# Minibinder swaps at the CcmA interface

The target was CcmA from Rhodobacterales, an integral membrane protein involved in cell shape determination.

Target sequence: MSIFAKQNEAKKPKTLEVIDDDPSGKPSRPPLPGETPAPERDRRQKSVIQSDLVITGNLTTTGILEFCGQITGDLSADTLFVTEDGRINGKVSTKHITVSGTLTGNLVAEDATFKSKSATKADIQCERVSVEAGAMIDGHMTCRPKRSTQD

Starting minibinder: MSKAEQFQAFLDDLSKAYPGFDFNLSGYVSDDDLDADFSSIDFNDDDDLEIELYISSSEGYMEMIVTVGDKEYTFRMRKAQ

In silico complex, binder last:
Amino acid sequence: MSIFAKQNEAKKPKTLEVIDDDPSGKPSRPPLPGETPAPERDRRQKSVIQSDLVITGNLTTTGILEFCGQITGDLSADTLFVTEDGRINGKVSTKHITVSGTLTGNLVAEDATFKSKSATKADIQCERVSVEAGAMIDGHMTCRPKRSTQD
Amino acid sequence: MSKAEQFQAFLDDLSKAYPGFDFNLSGYVSDDDLDADFSSIDFNDDDDLEIELYISSSEGYMEMIVTVGDKEYTFRMRKAQ
């Protein structure tokens, strides 16, 4: 496919002339008039770390992470699900977390939920916490609830 | 929610999570009252609320420190055995 028919002007490589808009379904263009994107899907990407993965180092995402593997290091996500197979040893920083597996070290979150099979040995800082019956927590938790609703 | 309602919601969740603990007693206010309970906490929406928990699920004890402004309330809870 000859994308640049004949315009390689030597001085302007920054325009989109290198790209033909192929109508055969290469959808890198905005939606057509009258199309409405499906709003039901969460725009944040969900990543899954499978149970056979062992990580030493840091994981960072701005989205949703389902963590089933093992990590030693720092983990940062907007929303984190630590499944029953998931094991974290290190510092976790999230906005929302649900722990069904094992977390050791430090947790900083806005909302933390500890499910009935979870085991957490950590220093925890959060704004809201929910603990299911059967969850094991050993450590120090500091909860600073949000201000009253009057603001 | 007011600070008092936020604390009560936290207590409700905690008591459901740890039903073997006795949440009906074992509190004091900076050693000022011998038999303080959770209703003794003087909430003020202008004051910061902080709740600290020292939890040992394995040993069946919990210490809760509730700070409202410059007042500190300490409660100790154990499994009712």
């Amino acid at each position: 496919m000859s994308i640049f028919a004949k315009q390689n002007e030597a001085k302007k490589p920054k325009t989109l002339e290198v790209i033909d808009d192929d109508p055969s379904g290469k959808p890198s263009r905005p939606p057509l008039p009258g199309e409405t994107p499906a709003p039901e899907r969460d725009r944040r990407q969900k990543s899954v770390i499978q149970s056979d993965l062992v990580i030493t180092g840091n994981l960072t995402t701005t989205g949703i992470l389902e963590f089933c593997g093992q990590i030693t290091g720092d983990l940062s996500a907007d929303t984190l699900f630590v499944t029953e197979d998931g094991r974290i040893n290190g510092k976790v920083s999230t906005k929302h977390i649900t722990v069904s597996g094992t977390l050791t070290g430090n947790l900083v979150a806005e909302d933390a939920t500890f499910k009935s099979k979870s085991a957490t040995k950590a220093d925890i800082q959060c704004e809201r916490v929910s603990v299911e019956a059967g969850a094991m927590i050993d450590g120090h938790m500091t909860c600073r609830p949000k201000r009253s609703t009057q603001d | 929610m007011s600070k008092a309602e936020q604390f009560q919601a936290f207590l409700d969740d905690l008591s459901k999570a740890y039903p073997g603990f006795d949440f009906n007693l074992s509190g004091y206010v900076s050693d000022d009252d011998l038999d303080a309970d959770f209703s003794s906490i003087d909430f003020n929406d202008d004051d910061d609320l902080e709740i600290e928990l020292y939890i040992s699920s394995s040993e069946g004890y919990m210490e809760m420190i509730v700070t409202v402004g410059d007042k500190e309330y300490t409660f100790r809870m154990r499994k009712a055995q």

All structures and binding outcomes here were predicted by computation, and none was measured.

## Helix 1 and the edge of strand 3

D13->N vs. the starting design: predicted to bind far more strongly. On the binder's helix 1, D13 had only grazed target V129 and V131. N13 rested against target S130 and hydrogen-bonded to the backbone of V131, although binder S57 lost its contact with target M136. Asparagine is about the size of aspartate, but it is uncharged and can donate a hydrogen bond, which probably suited a site of exposed backbone and nonpolar side chains. This mutant became the best design so far.

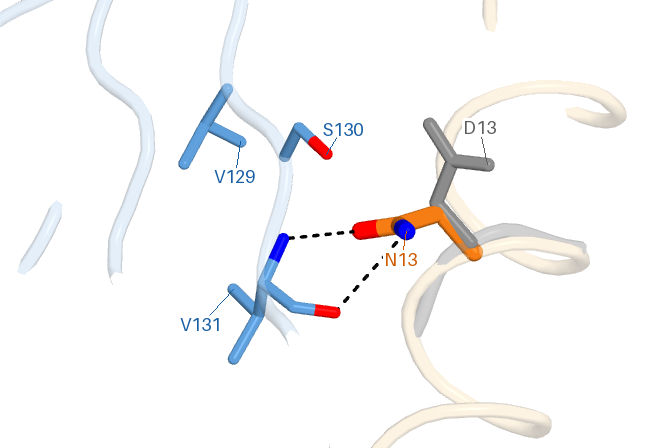
D13->N beside target V129, S130 and V131, with the old side chain in gray, the new one in orange and target residues in blue. Dashes in these pictures mark polar contacts in a single prediction; the description keeps to bonds found in a majority of the models.

For E52->N/S57->L, the predicted binding verdict was strongly unfavorable. Binder E52, on strand 3, had hydrogen-bonded to target H140. In the following loop, binder S57 had made hydrogen bonds with target I137 and D138. The mutant could not be placed reliably on the target, so its new contacts were unknown. Leucine lacks serine's hydroxyl and needs more room, while asparagine has a shorter reach than glutamate, so either swap could have been responsible. Neither was kept.

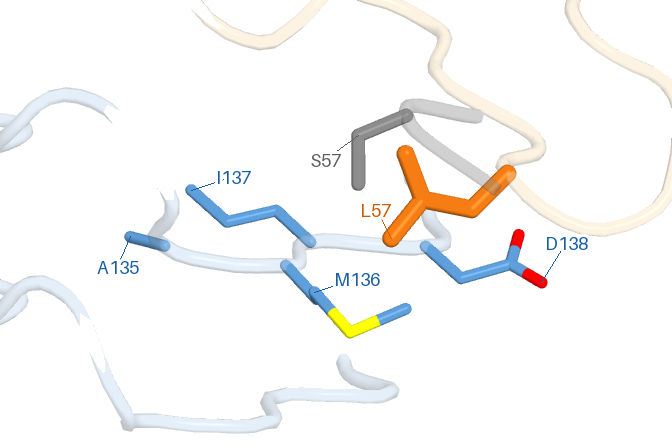
S57->L with target A135, M136, I137 and D138.

The E52->G/I55->K mutant was computed to bind far more weakly than the best design so far, and it was dropped. Binder I55 had lain against target I137 while its backbone paired with target G139. Lysine put a charge at that nonpolar spot, and glycine at 52 removed the side chain that reached target H140. Glycine also tends to destabilize strands. No dependable complex emerged to show which effect mattered.

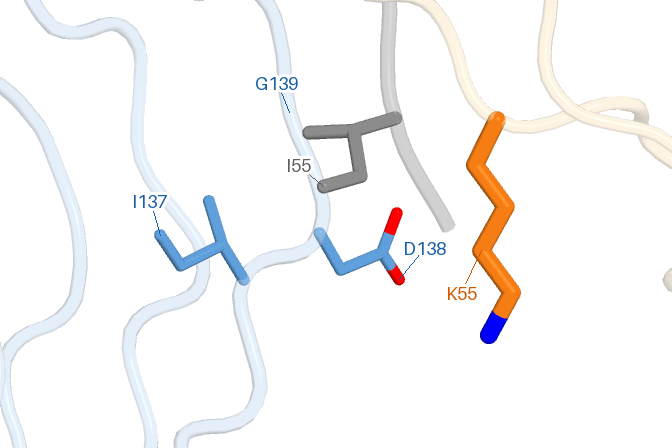
I55->K with target I137, D138 and G139.

L14->F/T74->V/A80->L made the binder bind better in the prediction. L14, on helix 1, had made no lasting contact with the target, whereas F14 reached target V129, V131 and M141. A large aromatic ring is a natural match for such a hydrophobic patch. Binder positions 74, on strand 5, and 80, in a loop, had no steady target contact before or after. F14 was therefore the likeliest contributor, though no mutant tested it alone. All three swaps were carried forward.

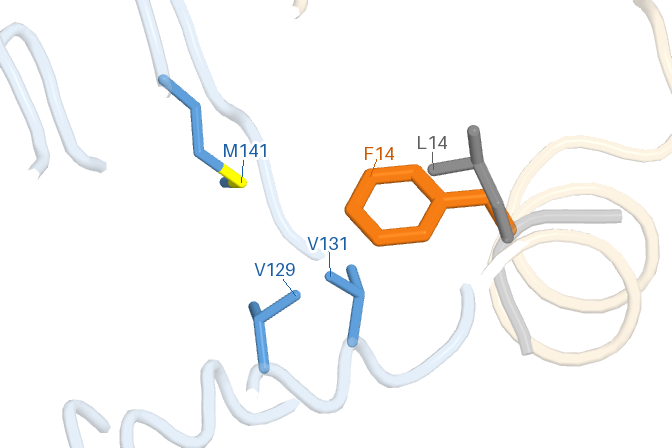
L14->F with target V129, V131 and M141.

Q6->Y/L53->V vs. the best design so far: stronger, as modelled. Binder Q6 had touched target P145 and hydrogen-bonded to the backbone of K146. Y6 kept the P145 contact, lay against target E127 and bonded to that residue's backbone instead, a role suited to a ring tipped with a hydroxyl. Valine, which favors strands, preserved the backbone pairing of binder position 53 with target M141. Elsewhere, binder E52 settled against target H140 and binder S57 regained target M136, while binder Y18 lost a hydrogen bond to the backbone of target A135. The two contributions could not be separated, and both swaps were kept.

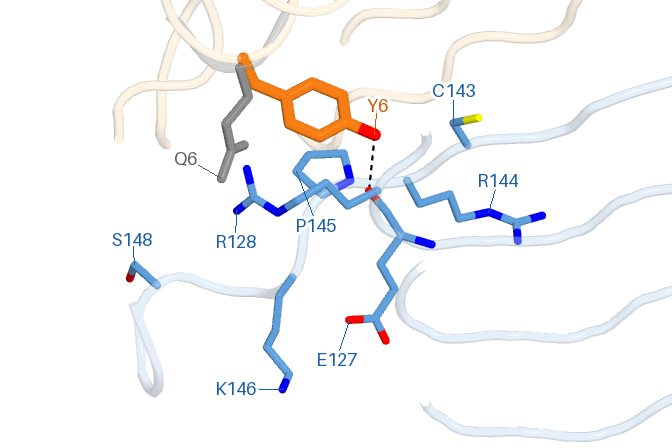
Q6->Y with target E127, R128, C143, R144, P145, K146 and S148.

## Strand 3 and the surface around target P145

With D48->A/V53->A, the computed binding verdict was neutral. Binder loop position 48 had no steady target contact in either form. A53 still paired with the backbone of target M141, although binder E52 no longer rested against target H140. Leucine, valine and alanine had now all supported this pairing, suggesting that position 53 worked mainly through its backbone. The best design so far stayed unchanged.

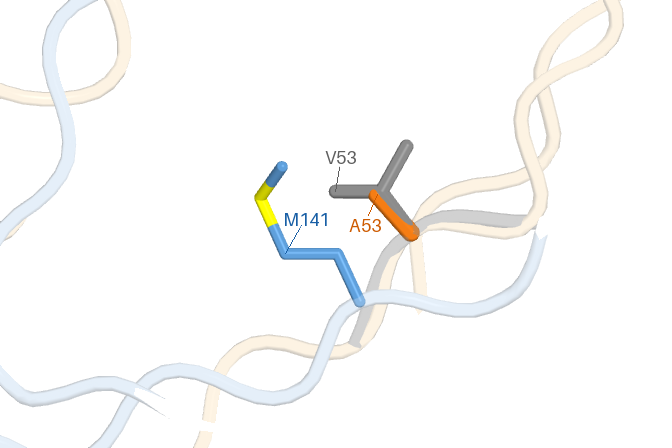
V53->A with target M141.

The lone swap L49->G was predicted to be highly detrimental. Binder L49, on strand 3, had leaned on target P145, and the glycine mutant had no trustworthy bound arrangement. Glycine offers no side chain to cover the proline ring, and its flexibility may also have frayed the strand. L49 was retained.

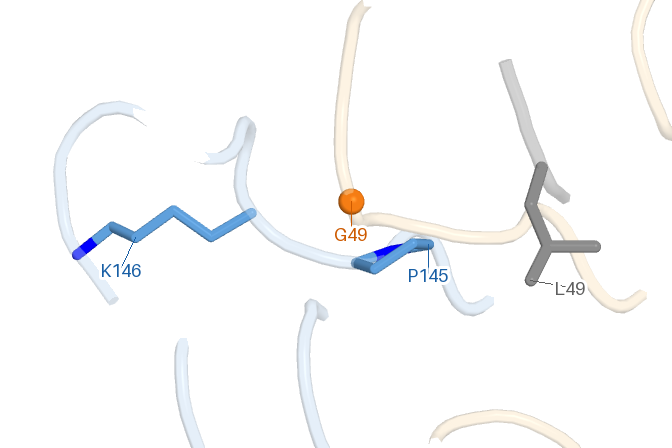
L49->G, laid onto the earlier design's pose, with target P145 and K146.

Y6->W/E52->L gave a binder expected to bind worse. W6 still hydrogen-bonded to the backbone of target E127 and touched P145, but its ring lay against target C143 and R144 instead of E127. L52 stayed in contact with target H140 but could not hydrogen-bond to it, and binder Y54 lost its own hydrogen bond to H140 as well. Leaving the histidine without these polar partners was a plausible cause, although the bulkier ring at 6 could not be excluded. The mutant was set aside.

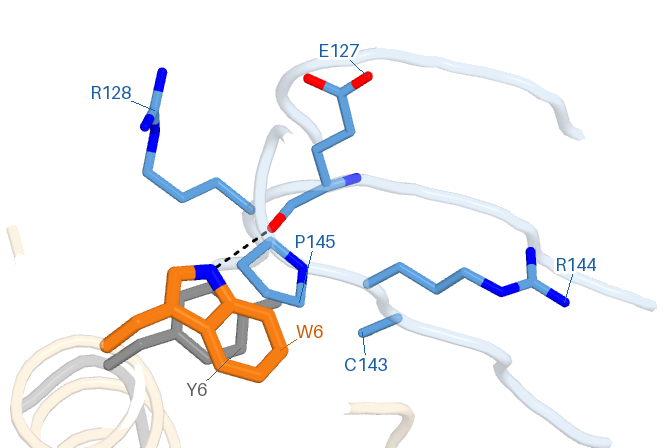
Y6->W with target E127, R128, C143, R144 and P145.

## Binder loops, the helix face and the N-terminus

G20->N vs. the best design so far: equivalent in predicted binding. This binder position lay in the loop after helix 1, and neither residue engaged the target consistently. Asparagine often tolerates the backbone shapes that glycine adopts in turns, which may be why the loop accepted it. The swap was not carried forward.

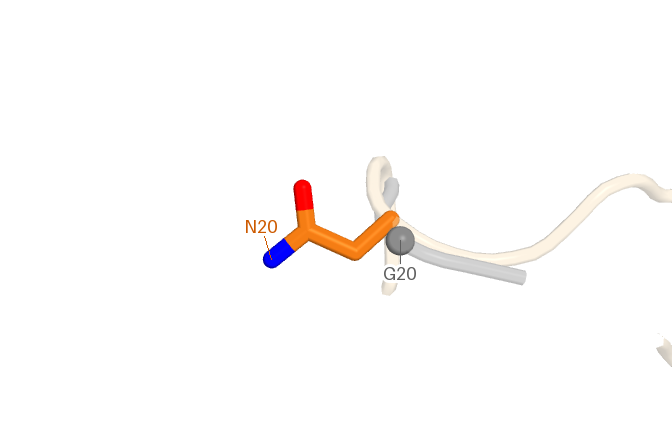
G20->N, with no target residue near enough to be drawn.

For F14->Y/Y54->H/S57->I, the modelled verdict was strongly unfavorable. Binder F14 had covered target V129, V131 and M141, binder Y54 had touched and hydrogen-bonded to target H140, and binder S57 had fitted against target M136 through D138. The mutant's position on the target was too uncertain to give new contacts. A hydroxyl in the hydrophobic patch, a shorter side chain at 54 and a branched nonpolar one at 57 were all possible causes. None of the swaps was kept.

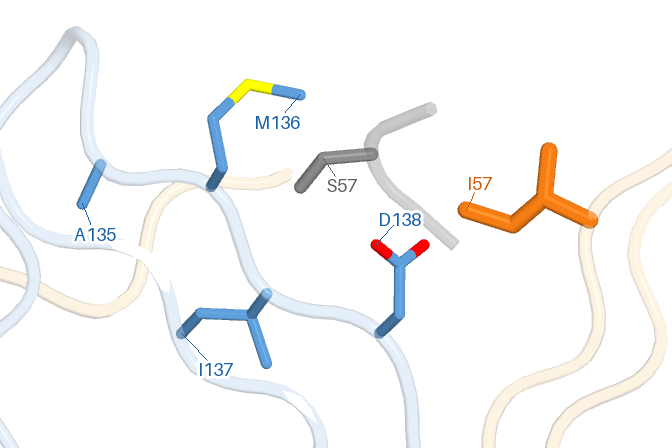
S57->I, laid onto the earlier design's pose, with target A135, M136, I137 and D138.

The K3->Y swap was computed to be inconsequential. K3, early in the binder's helix 1, had held no steady target contact. Y3 reached target P145 and R147, but binder Y6 stopped resting against target E127. The gain and loss may have cancelled, or contact at this rim may have been worth little. The best design so far kept K3.

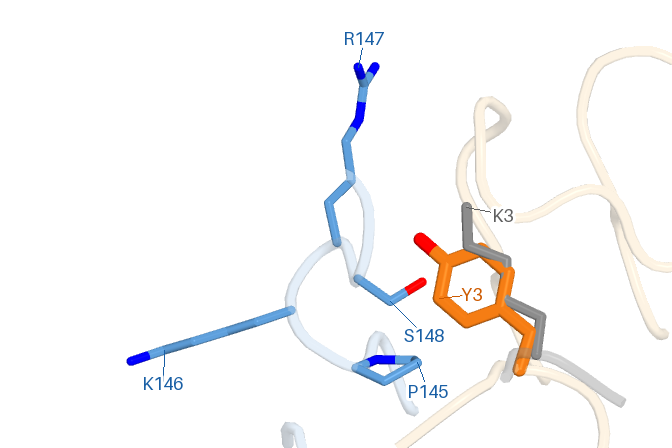
K3->Y with target P145, K146, R147 and S148.

M1->R/L49->I/E50->Y made predicted binding far worse. Binder E50 had formed a salt bridge with target R144 and also touched T142, whereas Y50 merely lay against R144. I49 only brushed target R144 and P145, and R1 lost the faint contact that M1 had with target R128. The whole binder shifted, with its Y6 leaving target E127 and P145 and its Y18 meeting target P145 and R147. Losing both the charge pair and leucine's fit may have loosened this end of strand 3. The mutant was discarded.

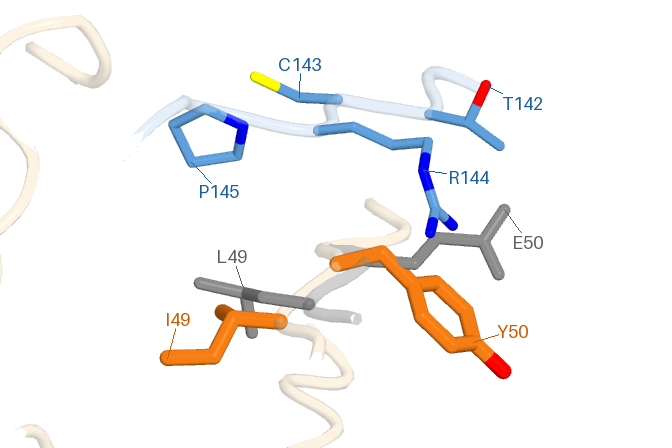
E50->Y and L49->I with target T142, C143, R144 and P145.

A17->K/I55->F vs. the best design so far: far weaker, by prediction. The contacts did not explain this well. Binder A17 had touched target V131, and K17 kept that contact, bonded to the V131 backbone and reached target E132 and A133. F55 kept isoleucine's contacts with target I137 and G139. Binder Y18 regained its bond to the backbone of target A135, while binder S58 lost a backbone hydrogen bond to target D138. The larger side chains may have crowded the interface, and neither was adopted.

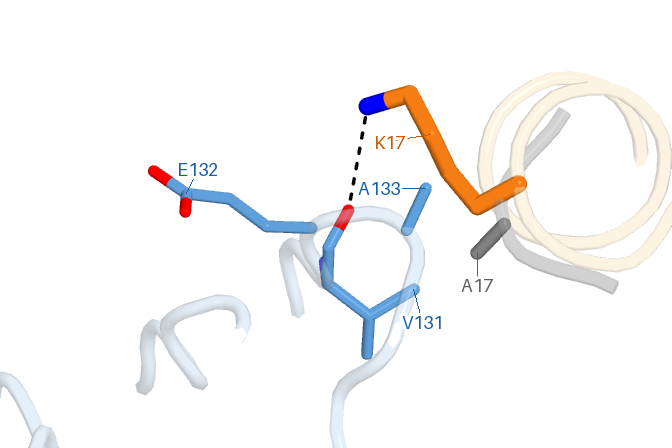
A17->K with target V131, E132 and A133.

## Backbone pairing at target C143 and I137

Looking at K16->L/I51->Q, the computed verdict was strongly unfavorable. Binder K16 had only skimmed target A133, while binder I51 had paired its backbone with target C143. No reliable bound structure was obtained. Glutamine can in principle make the same backbone bond, so any harm at 51 probably came from losing a branched, hydrophobic side chain that helped hold strand 3 in shape. A role for K16->L remained possible, and both swaps were dropped.

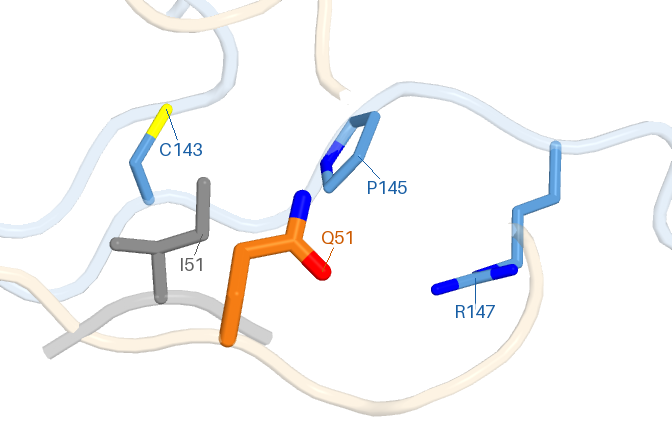
I51->Q with target C143, P145 and R147.

The E52->N/S57->W/S58->Y swaps were predicted to be highly detrimental. Binder S57 had nestled against target M136 and I137, and both loop serines had hydrogen-bonded to target D138. Binder E52 had engaged target H140. The mutant gave no credible complex. Large rings probably could not fit where the loop ran so close to the target's backbone, though shortening residue 52 may have added to the loss. The best design so far was unchanged.

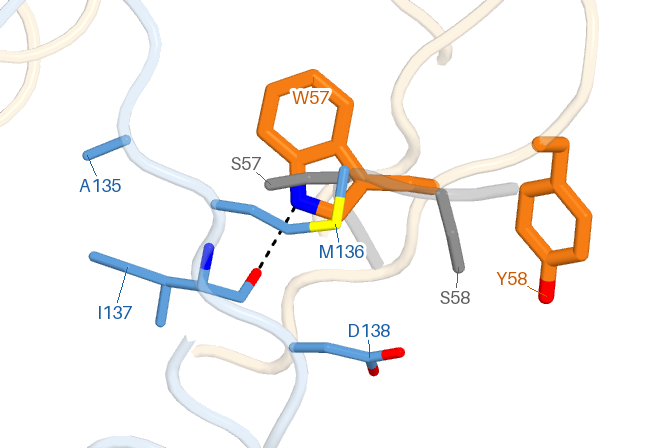
S57->W and S58->Y with target A135, M136, I137 and D138.

Y6->E/I51->E left the binder with far worse modelled binding. Binder Y6 had spanned target E127 and P145, and binder I51 had paired with target C143, but the mutant's contacts could not be established. Glutamate at 6 removed the ring and would have brought a negative charge near target E127. At 51 it put a charge in a formerly hydrophobic strand position. Either could have hurt, and neither was kept.

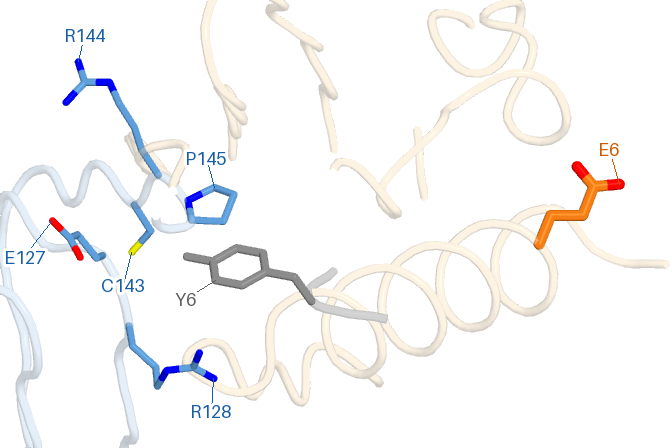
Y6->E, laid onto the earlier design's pose, with target E127, R128, C143, R144 and P145.

K3->F/I51->N vs. the best design so far: predicted to be far weaker. Binder K3 had no steady target partner, and with no secure placement of the mutant, the fate of the pairing between binder position 51 and target C143 was unknown. Since the similar K3->Y swap had been neutral, suspicion fell mainly on I51->N. Asparagine is polar and a poor strand former, and the result matched those of the mutants carrying glutamine or glutamate at 51. This mutant was also dropped.

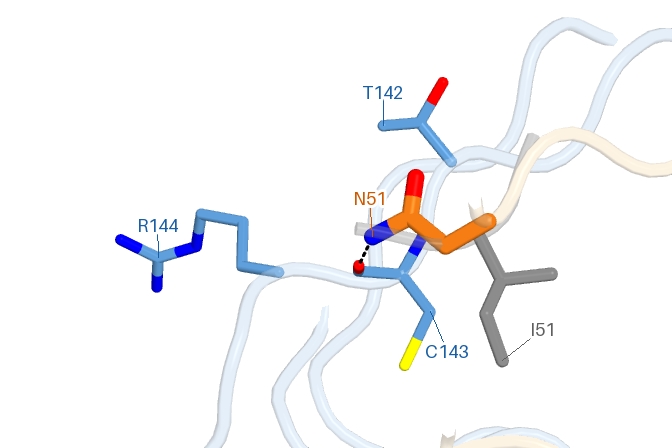
I51->N with target T142, C143 and R144.

For N13->Y/S57->M, the expected effect on binding was strongly unfavorable. The swaps removed the compact amide that had touched target S130 and bonded to the V131 backbone, along with the serine that had bonded to target I137. No convincing bound model remained. Both sites probably suited small polar side chains, but the loss could not be divided between them, and neither swap was carried forward.

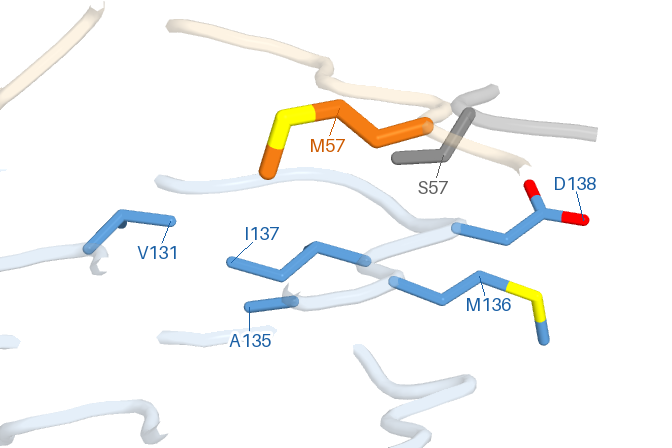
S57->M with target V131, A135, M136, I137 and D138.

## The whole interface

The overall best design carried Q6->Y/D13->N/L14->F/L53->V/T74->V/A80->L. It was predicted to bind far better than the starting design, and its interface was modelled with confidence.

Final sequence: MSKAEYFQAFLDNFSKAYPGFDFNLSGYVSDDDLDADFSSIDFNDDDDLEIEVYISSSEGYMEMIVTVGDKEYVFRMRKLQ

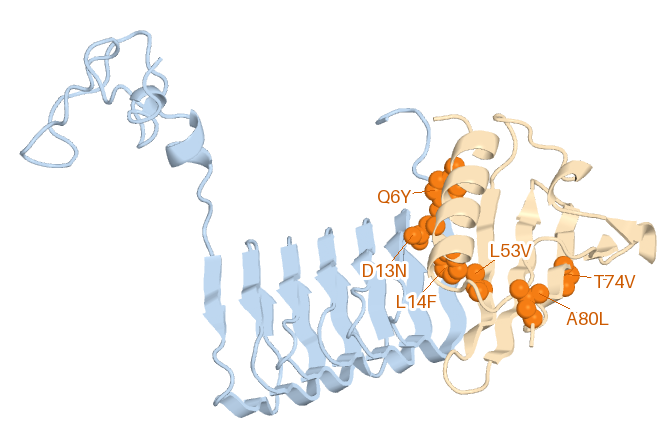
The whole final complex, with the target in pale blue, the binder in pale orange and the side chains that differ from the start as orange spheres.

The predictions favored a binder whose strand 3 and following loop ran alongside a target strand, with the backbones of binder positions 51, 53, 55 and 57 bonded to target C143, M141, G139 and I137, respectively. They favored keeping isoleucine at 51 and 55 and leucine at 49, against target P145, while 53 accepted several aliphatic sizes. The preferred polar pairs were binder E50 with target R144, binder E52 and Y54 with target H140, and the binder serines at 56 to 58 with target I137 and D138.

On helix 1, the clearest predicted gain came from a small neutral hydrogen-bond donor at 13. The favored helix also covered the target's nonpolar patch around V129 and V131 with F10, F14 and A17, helped by binder Y18, and set a tyrosine at 6 between target E127 and P145. The lone swaps at binder positions 3 and 20 made no appreciable difference.

The predictions argued directly against aspartate at 13 and glycine at 49. From combined swaps, and so with less certainty, they argued against polar residues at 51, bulky residues at 57 and 58, lysine or phenylalanine at 55, and giving up the glutamates at 50 and 52.